Researcher: The target is a DUF4209 domain-containing protein from Pseudolysobacter antarcticus.

Target sequence: MIRDHQMMVALVIEGQMLPAIDILRAEHTFTLQDFVDLAGACPLIPPGREGLVGKGLLAGLNGDFDVALHLLSPQVEHFVRFHLKQSGVLTTRVDAAGIENEIGLSSLMDLPSVDDVLSANLAFEIRAMFCNPHGPNLRNDVAHGLLDDNQANSLPSAYAWWMVFRLVFVSWWNSRRPATPGGSADAAP

Starting minibinder: MTKEELEKALERAKEDFEKSAEKLKELIKEVKDDDDDDDKEKVKKAARDLKLSLLFIAMLPVFVSDLDDEERELVKEFYKELKEEAKEILK

Predicted starting complex, target first:
């Protein structure tokens, strides 16, 4: 349930991710180009977003989760939209003036094929972090400027960064395997 | 990630690095023999692939929840060895 996920978020971030990142930064020097190259080689990252994703990944690695969240949250919404469109799903609506508009992340995550396109696990994580009115609602909070400095640097921001970080690395690493008959790994991490 | 899963990931990462290194060495030789723009771009891409392989090895400890000091040192020494090899190839 949502409370169980929030407890898991705290355990993962404070018990595993933050200590590991501290050691990693003490032992290595990473550049922006490292993560721009990673994003560009990752088949799940839509074309033209390599710089935005790379900057967000580096920011979180440096502990700047406020910057990472504000760069990555719009890219999560774009990632969802892009892969739904690639699967033939309509992601727009016509308003009363006859204008076709892109729908927002919460509406995208309600579309019937989303779990198949993204996988159930990724769809759950996105809903739990970005679209949950009873917990973190990061997409809405970012879009409407509802996060102060402390909230933007809190555990939900760090976990959102960690979710994207894992997605990009795992997807890139899996793409170095021989192709499988199922052929859908680009849509479901 | 378990110890067994980490060992398998390191072995696969070593194989991936070695394949990327051999590919890069071959392409560098071709540029010396035939210096055109397509060959230079292939070298750049292969160099990026080698660097990404090395980056993944550096990041592996982040994904393991129960990494002891011996395992951490093993990954660190493995990374150092491959980083020196990458430097020689990219020189």
């Amino acid at each position: 349930m949502i409370r169980d996920h929030q407890m898991m978020v705290a355990l993962v971030i404070e018990g595993q991710m933050l200590p590991a990142i501290d050691i990693l930064r003490a032992e290595h020097t990473f550049t922006l180009q490292d993560f721009v190259d990673l994003a560009g080689a990752c088949p799940l990252i839509p074309p033209g977003r390599e710089g935005l994703v790379g900057k967000g990944l580096l920011a979180g690695l440096n502990g700047d989760f406020d910057v990472a969240l504000h760069l990555l949250s719009p890219q999560v919404e774009h990632f969802v939209r892009f892969h739904l469109k690639q699967s033939g799903v309509l992601t727009t609506r016509v308003d009363a003036a006859g204008i076709e508009n892109e729908i927002g992340l919460s509406s995208l995550m309600d579309l019937p094929s989303v779990d198949d396109v993204l996988s159930a696990n990724l769809a759950f994580e996105i809903r739990a972090m970005f679209c949950n009115p009873h917990g973190p609602n990061l997409r809405n909070d970012v879009a409407h400027g509802l996060l102060d400095d402390n909230q933007a640097n809190s555990l939900p921001s760090a976990y959102a960064w960690w979710m994207v970080f894992r997605l990009v690395f795992v997807s890139w690493w899996n793409s170095r395997r021989p192709a499988t008959p199922g052929g859908s790994a680009d849509a479901a991490p | 990630m378990t110890k067994e899963e980490l060992e398998k990931a390191l072995e696969r990462a070593k194989e991936d690095f070695e394949k990327s290194a051999e590919k890069l060495k071959e392409l560098i030789k071709e540029v010396k023999d035939d210096d055109d723009d397509d060959d230079k771009e292939k070298v750049k891409k292969a160099a990026r692939d080698l660097k990404l392989s090395l980056l993944f090895i550096a990041m592996l400890p982040v994904f393991v929840s129960d990494l002891d000091d011996e395992e951490r040192e093993l990954v660190k020494e493995f990374y150092k060895e491959l980083k020196e090899e990458a430097k020689e190839i990219l020189k």

Modeller: All structures and binding effects here are computed, not measured.

Researcher: The first trial is S20N/F63D. Binder Ser20 hydrogen-bonds to target Arg176, and Phe63, on helix 2, rests against target Trp162, Phe165, Arg166 and Phe169. What happens?

Modeller: It comes out far behind in the prediction, with no reliable pose. Burying a carboxylate among aromatic rings is probably costly, though Asn20 may contribute.

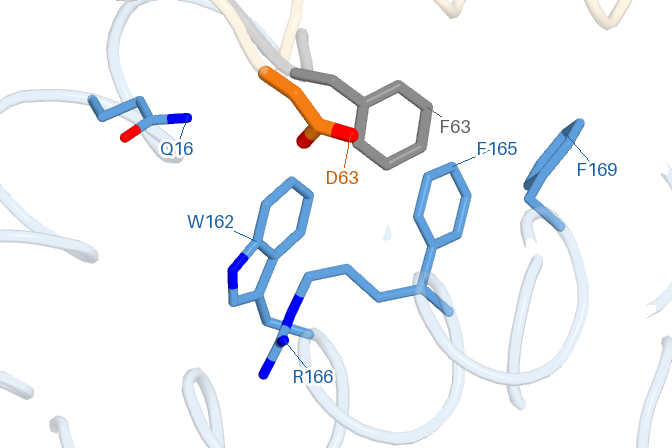
F63D overlaid on the earlier pose near target Trp162, Phe165 and Phe169, with old side chains gray, new ones orange and target residues blue. In every panel, a dashed line is a polar contact in that particular model; only those that persist from model to model count as bonds in the text.

Researcher: What about S20Q/L52N? Binder Leu52, on helix 2, touches target Asp37, Leu38 and Trp172.

Modeller: It is predicted to bind more weakly. Gln20 keeps the hydrogen bond to target Arg176, while Asn52 loses Asp37. A polar amide likely suits the remaining greasy neighbours poorly.

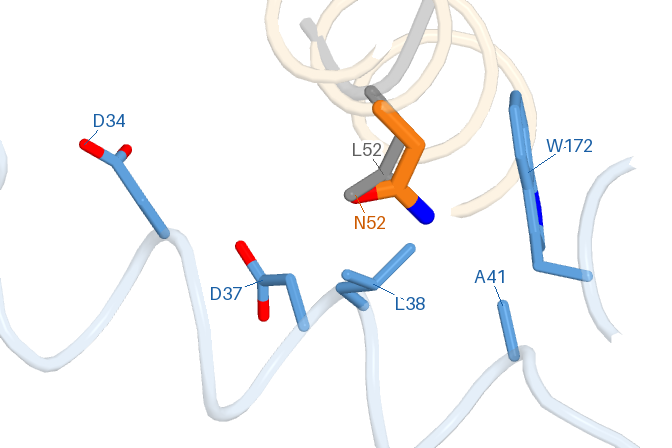
L52N beside target Asp37, Leu38 and Trp172.

Researcher: And R12D/D16I/V64L? On binder helix 1, Arg12 hydrogen-bonds to target Trp173's backbone and Asp16 pairs with target Arg176. Loop residue Val64 grazes target Gln16.

Modeller: That scores below the starting design, which remains our template. Asp12 and Ile16 still touch target Trp173, and Leu64 has no lasting contact. Helix 1 loses its hydrogen bonds and salt bridge, which extra packing apparently cannot offset.

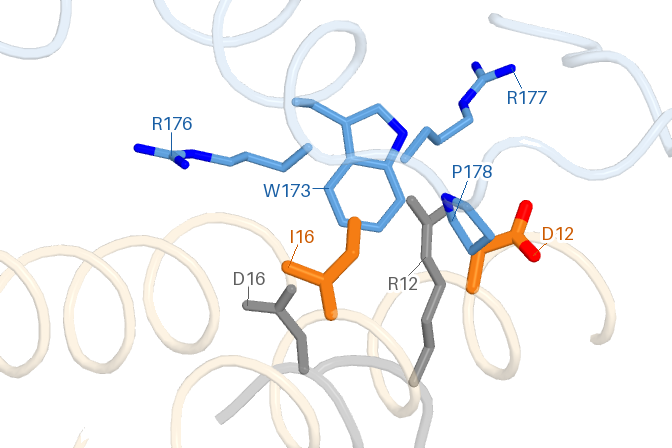
D16I and R12D near target Trp173, Arg176 and Arg177.

Researcher: Take A58S/V62H, both on helix 2. Ala58 touches target His28, while Val62 sits against target Ala20, Ile21 and Trp162.

Modeller: The predicted loss is large, and the binder cannot be placed with confidence. Histidine may be too bulky and polar for valine's niche, but serine's effect is not separable.

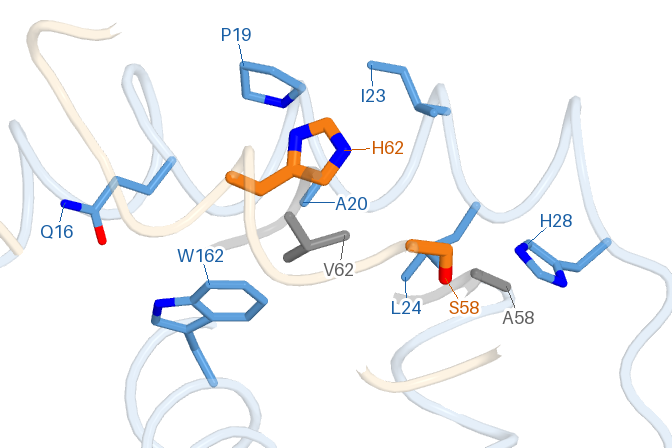
V62H and A58S near target Ala20, His28 and Trp162.

Researcher: How does D16E/M59Y/V64S fare? Besides the Asp16 and Val64 sites, it alters Met59, which nestles among target Leu24, Phe30, Phe35, Phe165 and Phe169.

Modeller: It scores far below the template, without a dependable pose. A rigid tyrosine could crowd a hydrophobic pocket that flexible methionine fits.

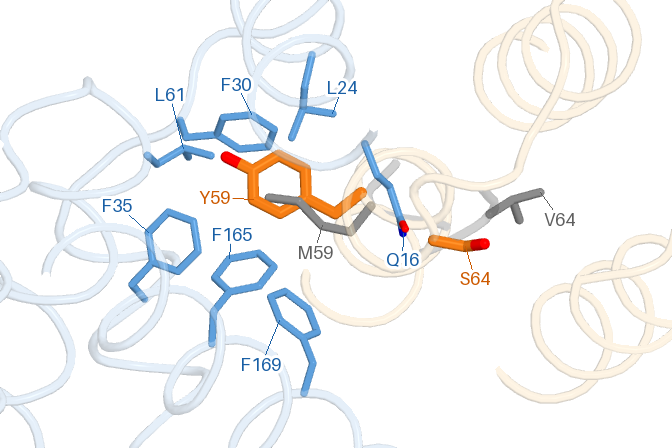
M59Y and V64S overlaid on the earlier pose near target Gln16, Phe30 and Phe169.

Researcher: Next is R12A/L55Q/K76T. Arg12 has its backbone hydrogen bond, Leu55 contacts target Phe30 and Phe169, and Lys76, on helix 3, touches target Glu27.

Modeller: The set is predicted to be harmless but no better, so the template stays. Ala12 loses the bond and Thr76 only brushes target Glu27. Gln55 gives up target Phe169 but hydrogen-bonds to target Asp34, so gains and losses may cancel.

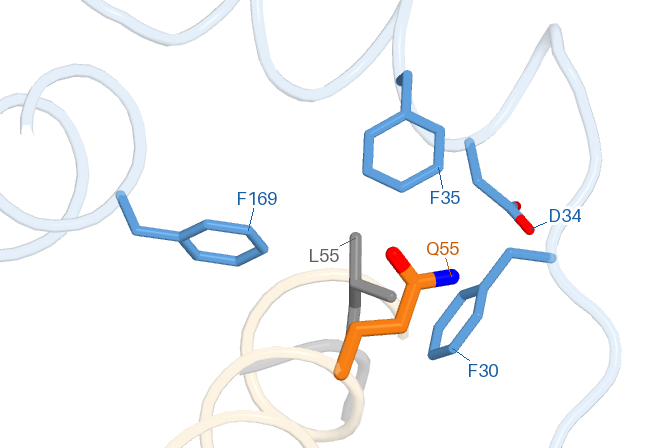
L55Q near target Phe30, Asp34 and Phe169.

Researcher: What of F56M/M59L/R72K? Phe56 lies against target Trp172 and Trp173, Met59 fills its pocket, and Arg72, on helix 3, touches target Ile23.

Modeller: It comes out ahead in the prediction and becomes the template. The binder shifts: Met56 meets target Phe169 and Trp173, Leu59 meets Trp162 and Phe169, and Lys72 disengages. Binder Arg48 gains a salt bridge to target Asp37. Reshaping the hydrophobic face may seat helix 2 better, though no single replacement can be credited.

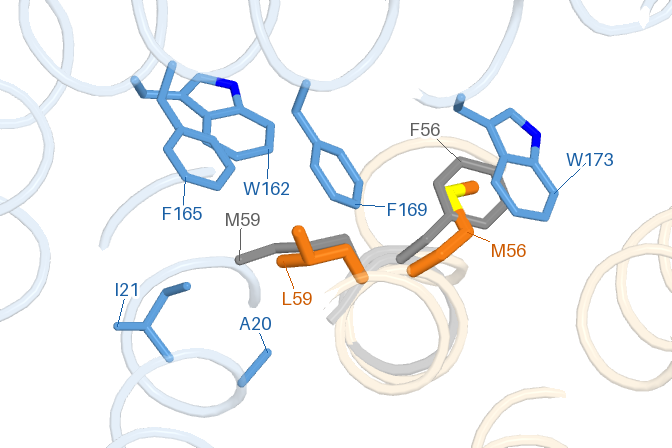
M59L and F56M, with the old binder overlaid on the new pose, near target Trp162, Phe169 and Trp173.

Researcher: Now R12W/D49Y/L54I. Arg12 still bonds to target Trp173. On helix 2, Asp49 pairs with target Arg176 and Leu54 touches target His28.

Modeller: Predicted binding is much weaker. Trp12 spreads across target Trp173 and its neighbours without the hydrogen bond, Tyr49 turns toward target Asp37, and Ile54 hardly reaches His28. Losing the salt bridge plausibly matters, as may Leu59 slipping off target Trp162 and Phe169.

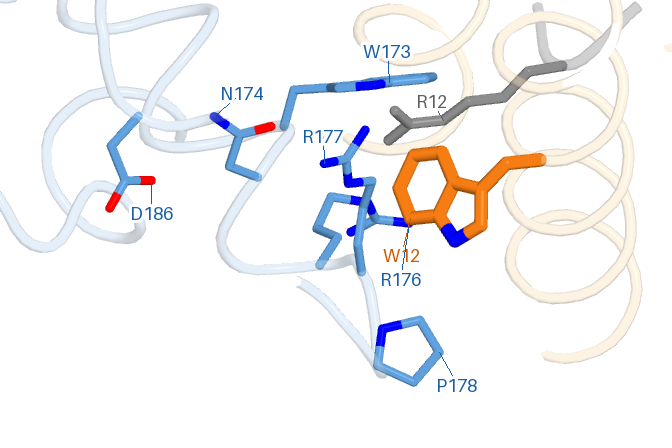
R12W beside target Trp173, Arg176 and Arg177.

Researcher: And D16F/K51L/L52Y? Asp16 pairs with target Arg176, Lys51 with target Asp34, and Leu52 lies among target Phe30, Leu38, Phe169 and Trp172.

Modeller: This is predicted to be very harmful, and no trustworthy pose emerges. The charged partners for those salt bridges vanish, and tyrosine may overfill leucine's space.

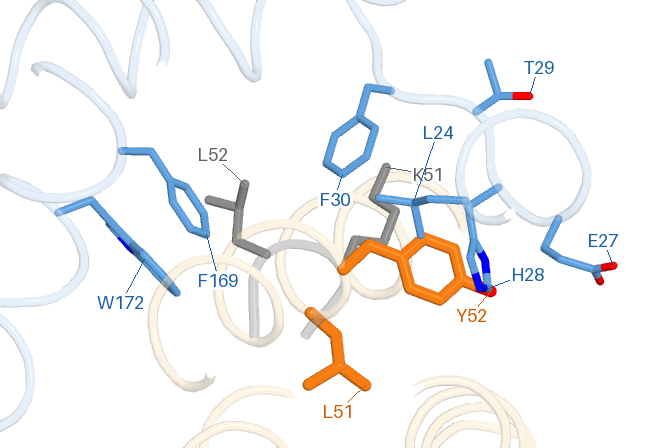
L52Y and K51L overlaid on the earlier pose near target Phe30, Phe169 and Trp172.

Researcher: D16E/F63W/K83R keeps each residue's character. Asp16 pairs with target Arg176, Phe63 contacts target Trp162, Arg166, Phe169 and Val170, and Lys83, on helix 3, touches target Glu27. How does it compare?

Modeller: It comes out behind in the prediction. Trp63 keeps the same neighbours, Glu16 adds a salt bridge to target Arg177, and Arg83 forms one with target Glu27. These contacts leave the loss unexplained.

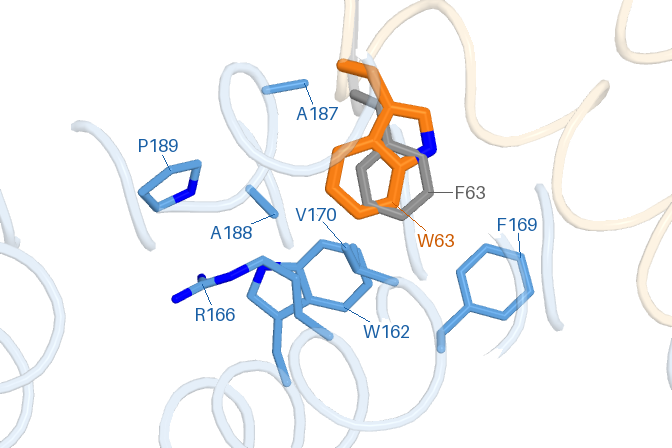
F63W among target Trp162, Arg166, Phe169 and Val170.

Researcher: What about L55V/V64L? Leu55 now touches target Leu24, Phe165 and Phe169, and Val64 has no regular partner.

Modeller: The variant is predicted to bind more tightly and takes over as the template. Val55 contacts target Leu24, Phe30 and Phe169, while Leu64 stays unengaged. Binder Leu59 reaches target Leu24 and Phe165, and binder Tyr79 gains a hydrogen bond to target Glu27. The smaller valine may let its neighbours settle closer.

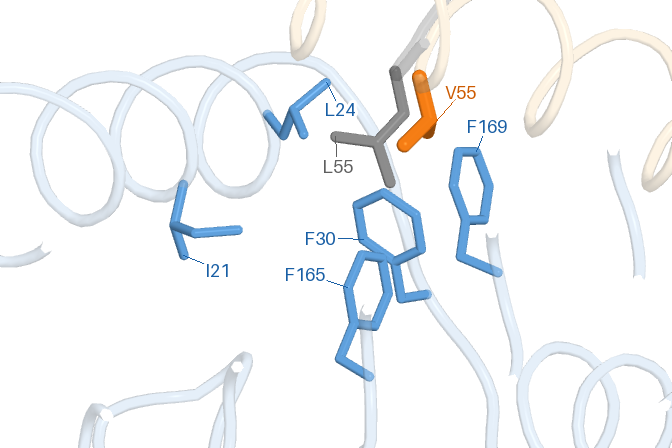
L55V near target Leu24, Phe30 and Phe169.

Researcher: Consider R48K/D66E/Y79R. Arg48 forms salt bridges with target Asp34 and Asp37, loop residue Asp66 skims target Gln16, and Tyr79, on helix 3, hydrogen-bonds to target Glu27 and His28.

Modeller: It scores far below the template, and its placement is uncertain. Although lysine keeps the charge, it may span the aspartates less well, and arginine may not reproduce tyrosine's bonding geometry.

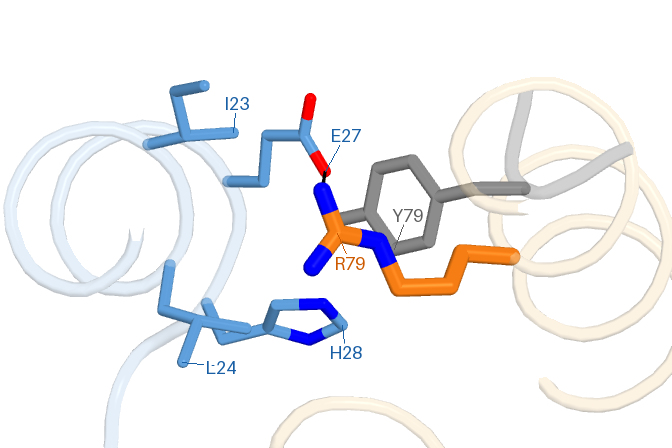
Y79R near target Glu27 and His28.

Researcher: And D49F/P61V/Y79M? Asp49 pairs with target Arg176, Pro61's backbone hydrogen-bonds to target Gln16, and Tyr79 has the same partners.

Modeller: A large predicted loss follows, with no convincing pose. Phenylalanine cannot form the salt bridge and methionine lacks tyrosine's hydroxyl. Removing proline might also reshape helix 2.

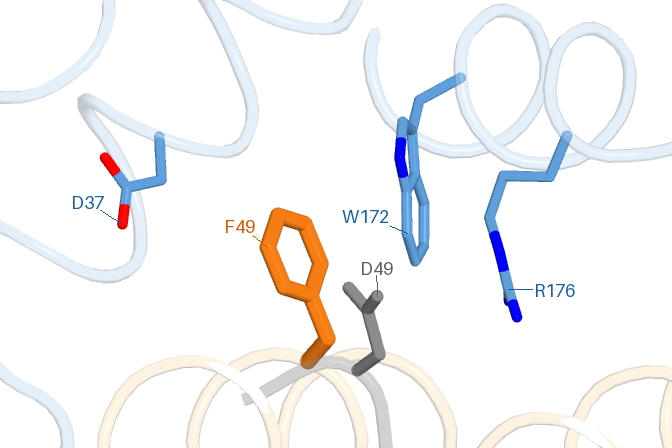
D49F near target Asp37, Trp172 and Arg176.

Researcher: How about M56R/F63W/K83R? Met56 touches target Phe169 and Trp173, Phe63 occupies its aromatic patch, and Lys83 pairs with target Glu27.

Modeller: It falls far behind in the prediction. Arg56 brings positive charge near target Arg177, Trp63 loses target Phe169 and Val170, and Arg83 lacks the salt bridge. Repulsion is a plausible contributor, but F63W/K83R also appeared in an earlier predicted loss.

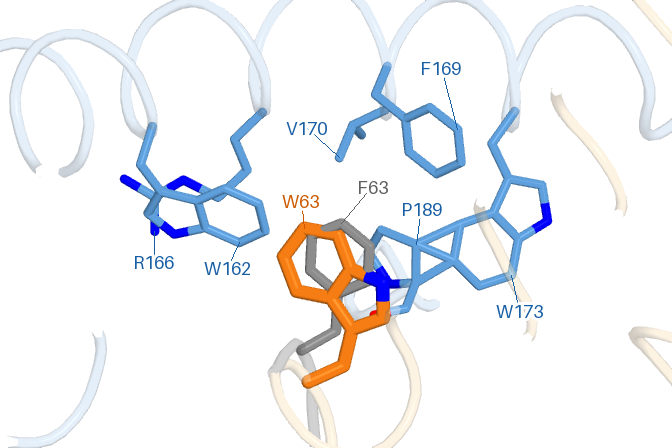
F63W near target Trp162, Arg166 and Pro189.

Researcher: What does A9I/A58Q/L67F do? Ala58 touches target Leu24, while Ala9, on helix 1, and loop residue Leu67 have no consistent target contact.

Modeller: It brings a predicted gain and becomes the template. Gln58 keeps target Leu24 and adds hydrogen bonds to target Glu27 and His28, probably because its amide reaches that polar rim. Ile9 and Phe67 stay off the target, though they could help indirectly.

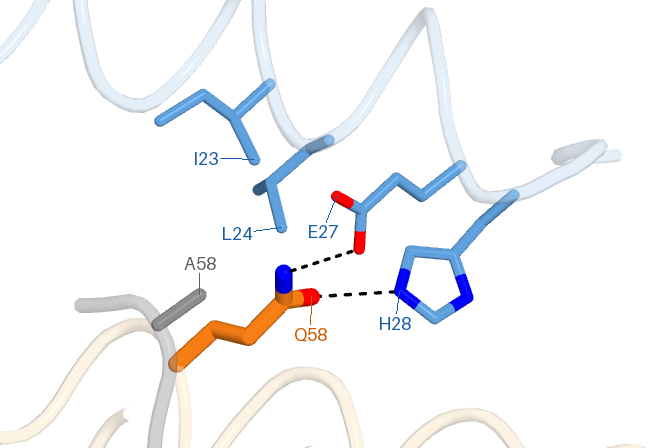
A58Q beside target Leu24, Glu27 and His28.

Researcher: Which design is best overall?

Modeller: That last template, carrying A9I/L55V/F56M/A58Q/M59L/V64L/L67F/R72K. It scores far above the start, with a confidently predicted interface.

Final sequence: MTKEELEKILERAKEDFEKSAEKLKELIKEVKDDDDDDDKEKVKKAARDLKLSLVMIQLLPVFLSDFDDEEKELVKEFYKELKEEAKEILK

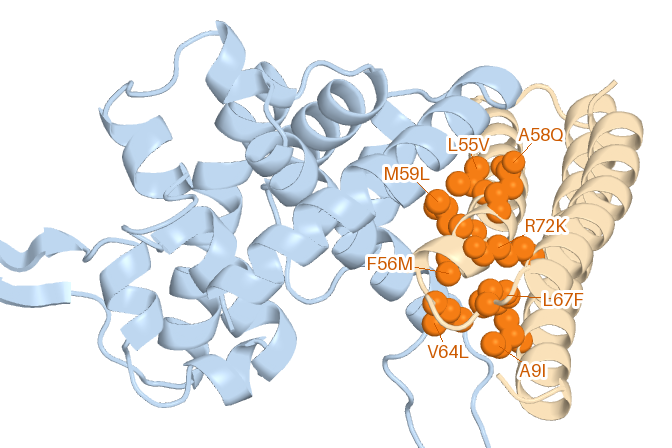
The final complex, with the target pale blue, the binder pale orange and changed side chains as orange spheres.

Researcher: What does this target want from a binder?

Modeller: The predictions favor a hydrophobic helix 2 face, with binder Leu52, Val55, Met56, Leu59, Val62 and Phe63 covering target Leu24, Trp162, Phe165, Phe169, Trp172 and Trp173. Around it they favor matched polar partners: binder Asp16, Ser20 and Asp49 for target Arg176; Arg48 and Lys51 for target Asp37 and Asp34; and Gln58, Tyr79 and Lys83 for the target's Glu27 and His28 rim.

They disfavor charges or larger rings in that core, most polar substitutions there, and hydrophobic replacements for the salt-bridging residues. Position 55 seems more forgiving, since glutamine finds a partner. Because replacements always come in groups, these preferences remain inferences.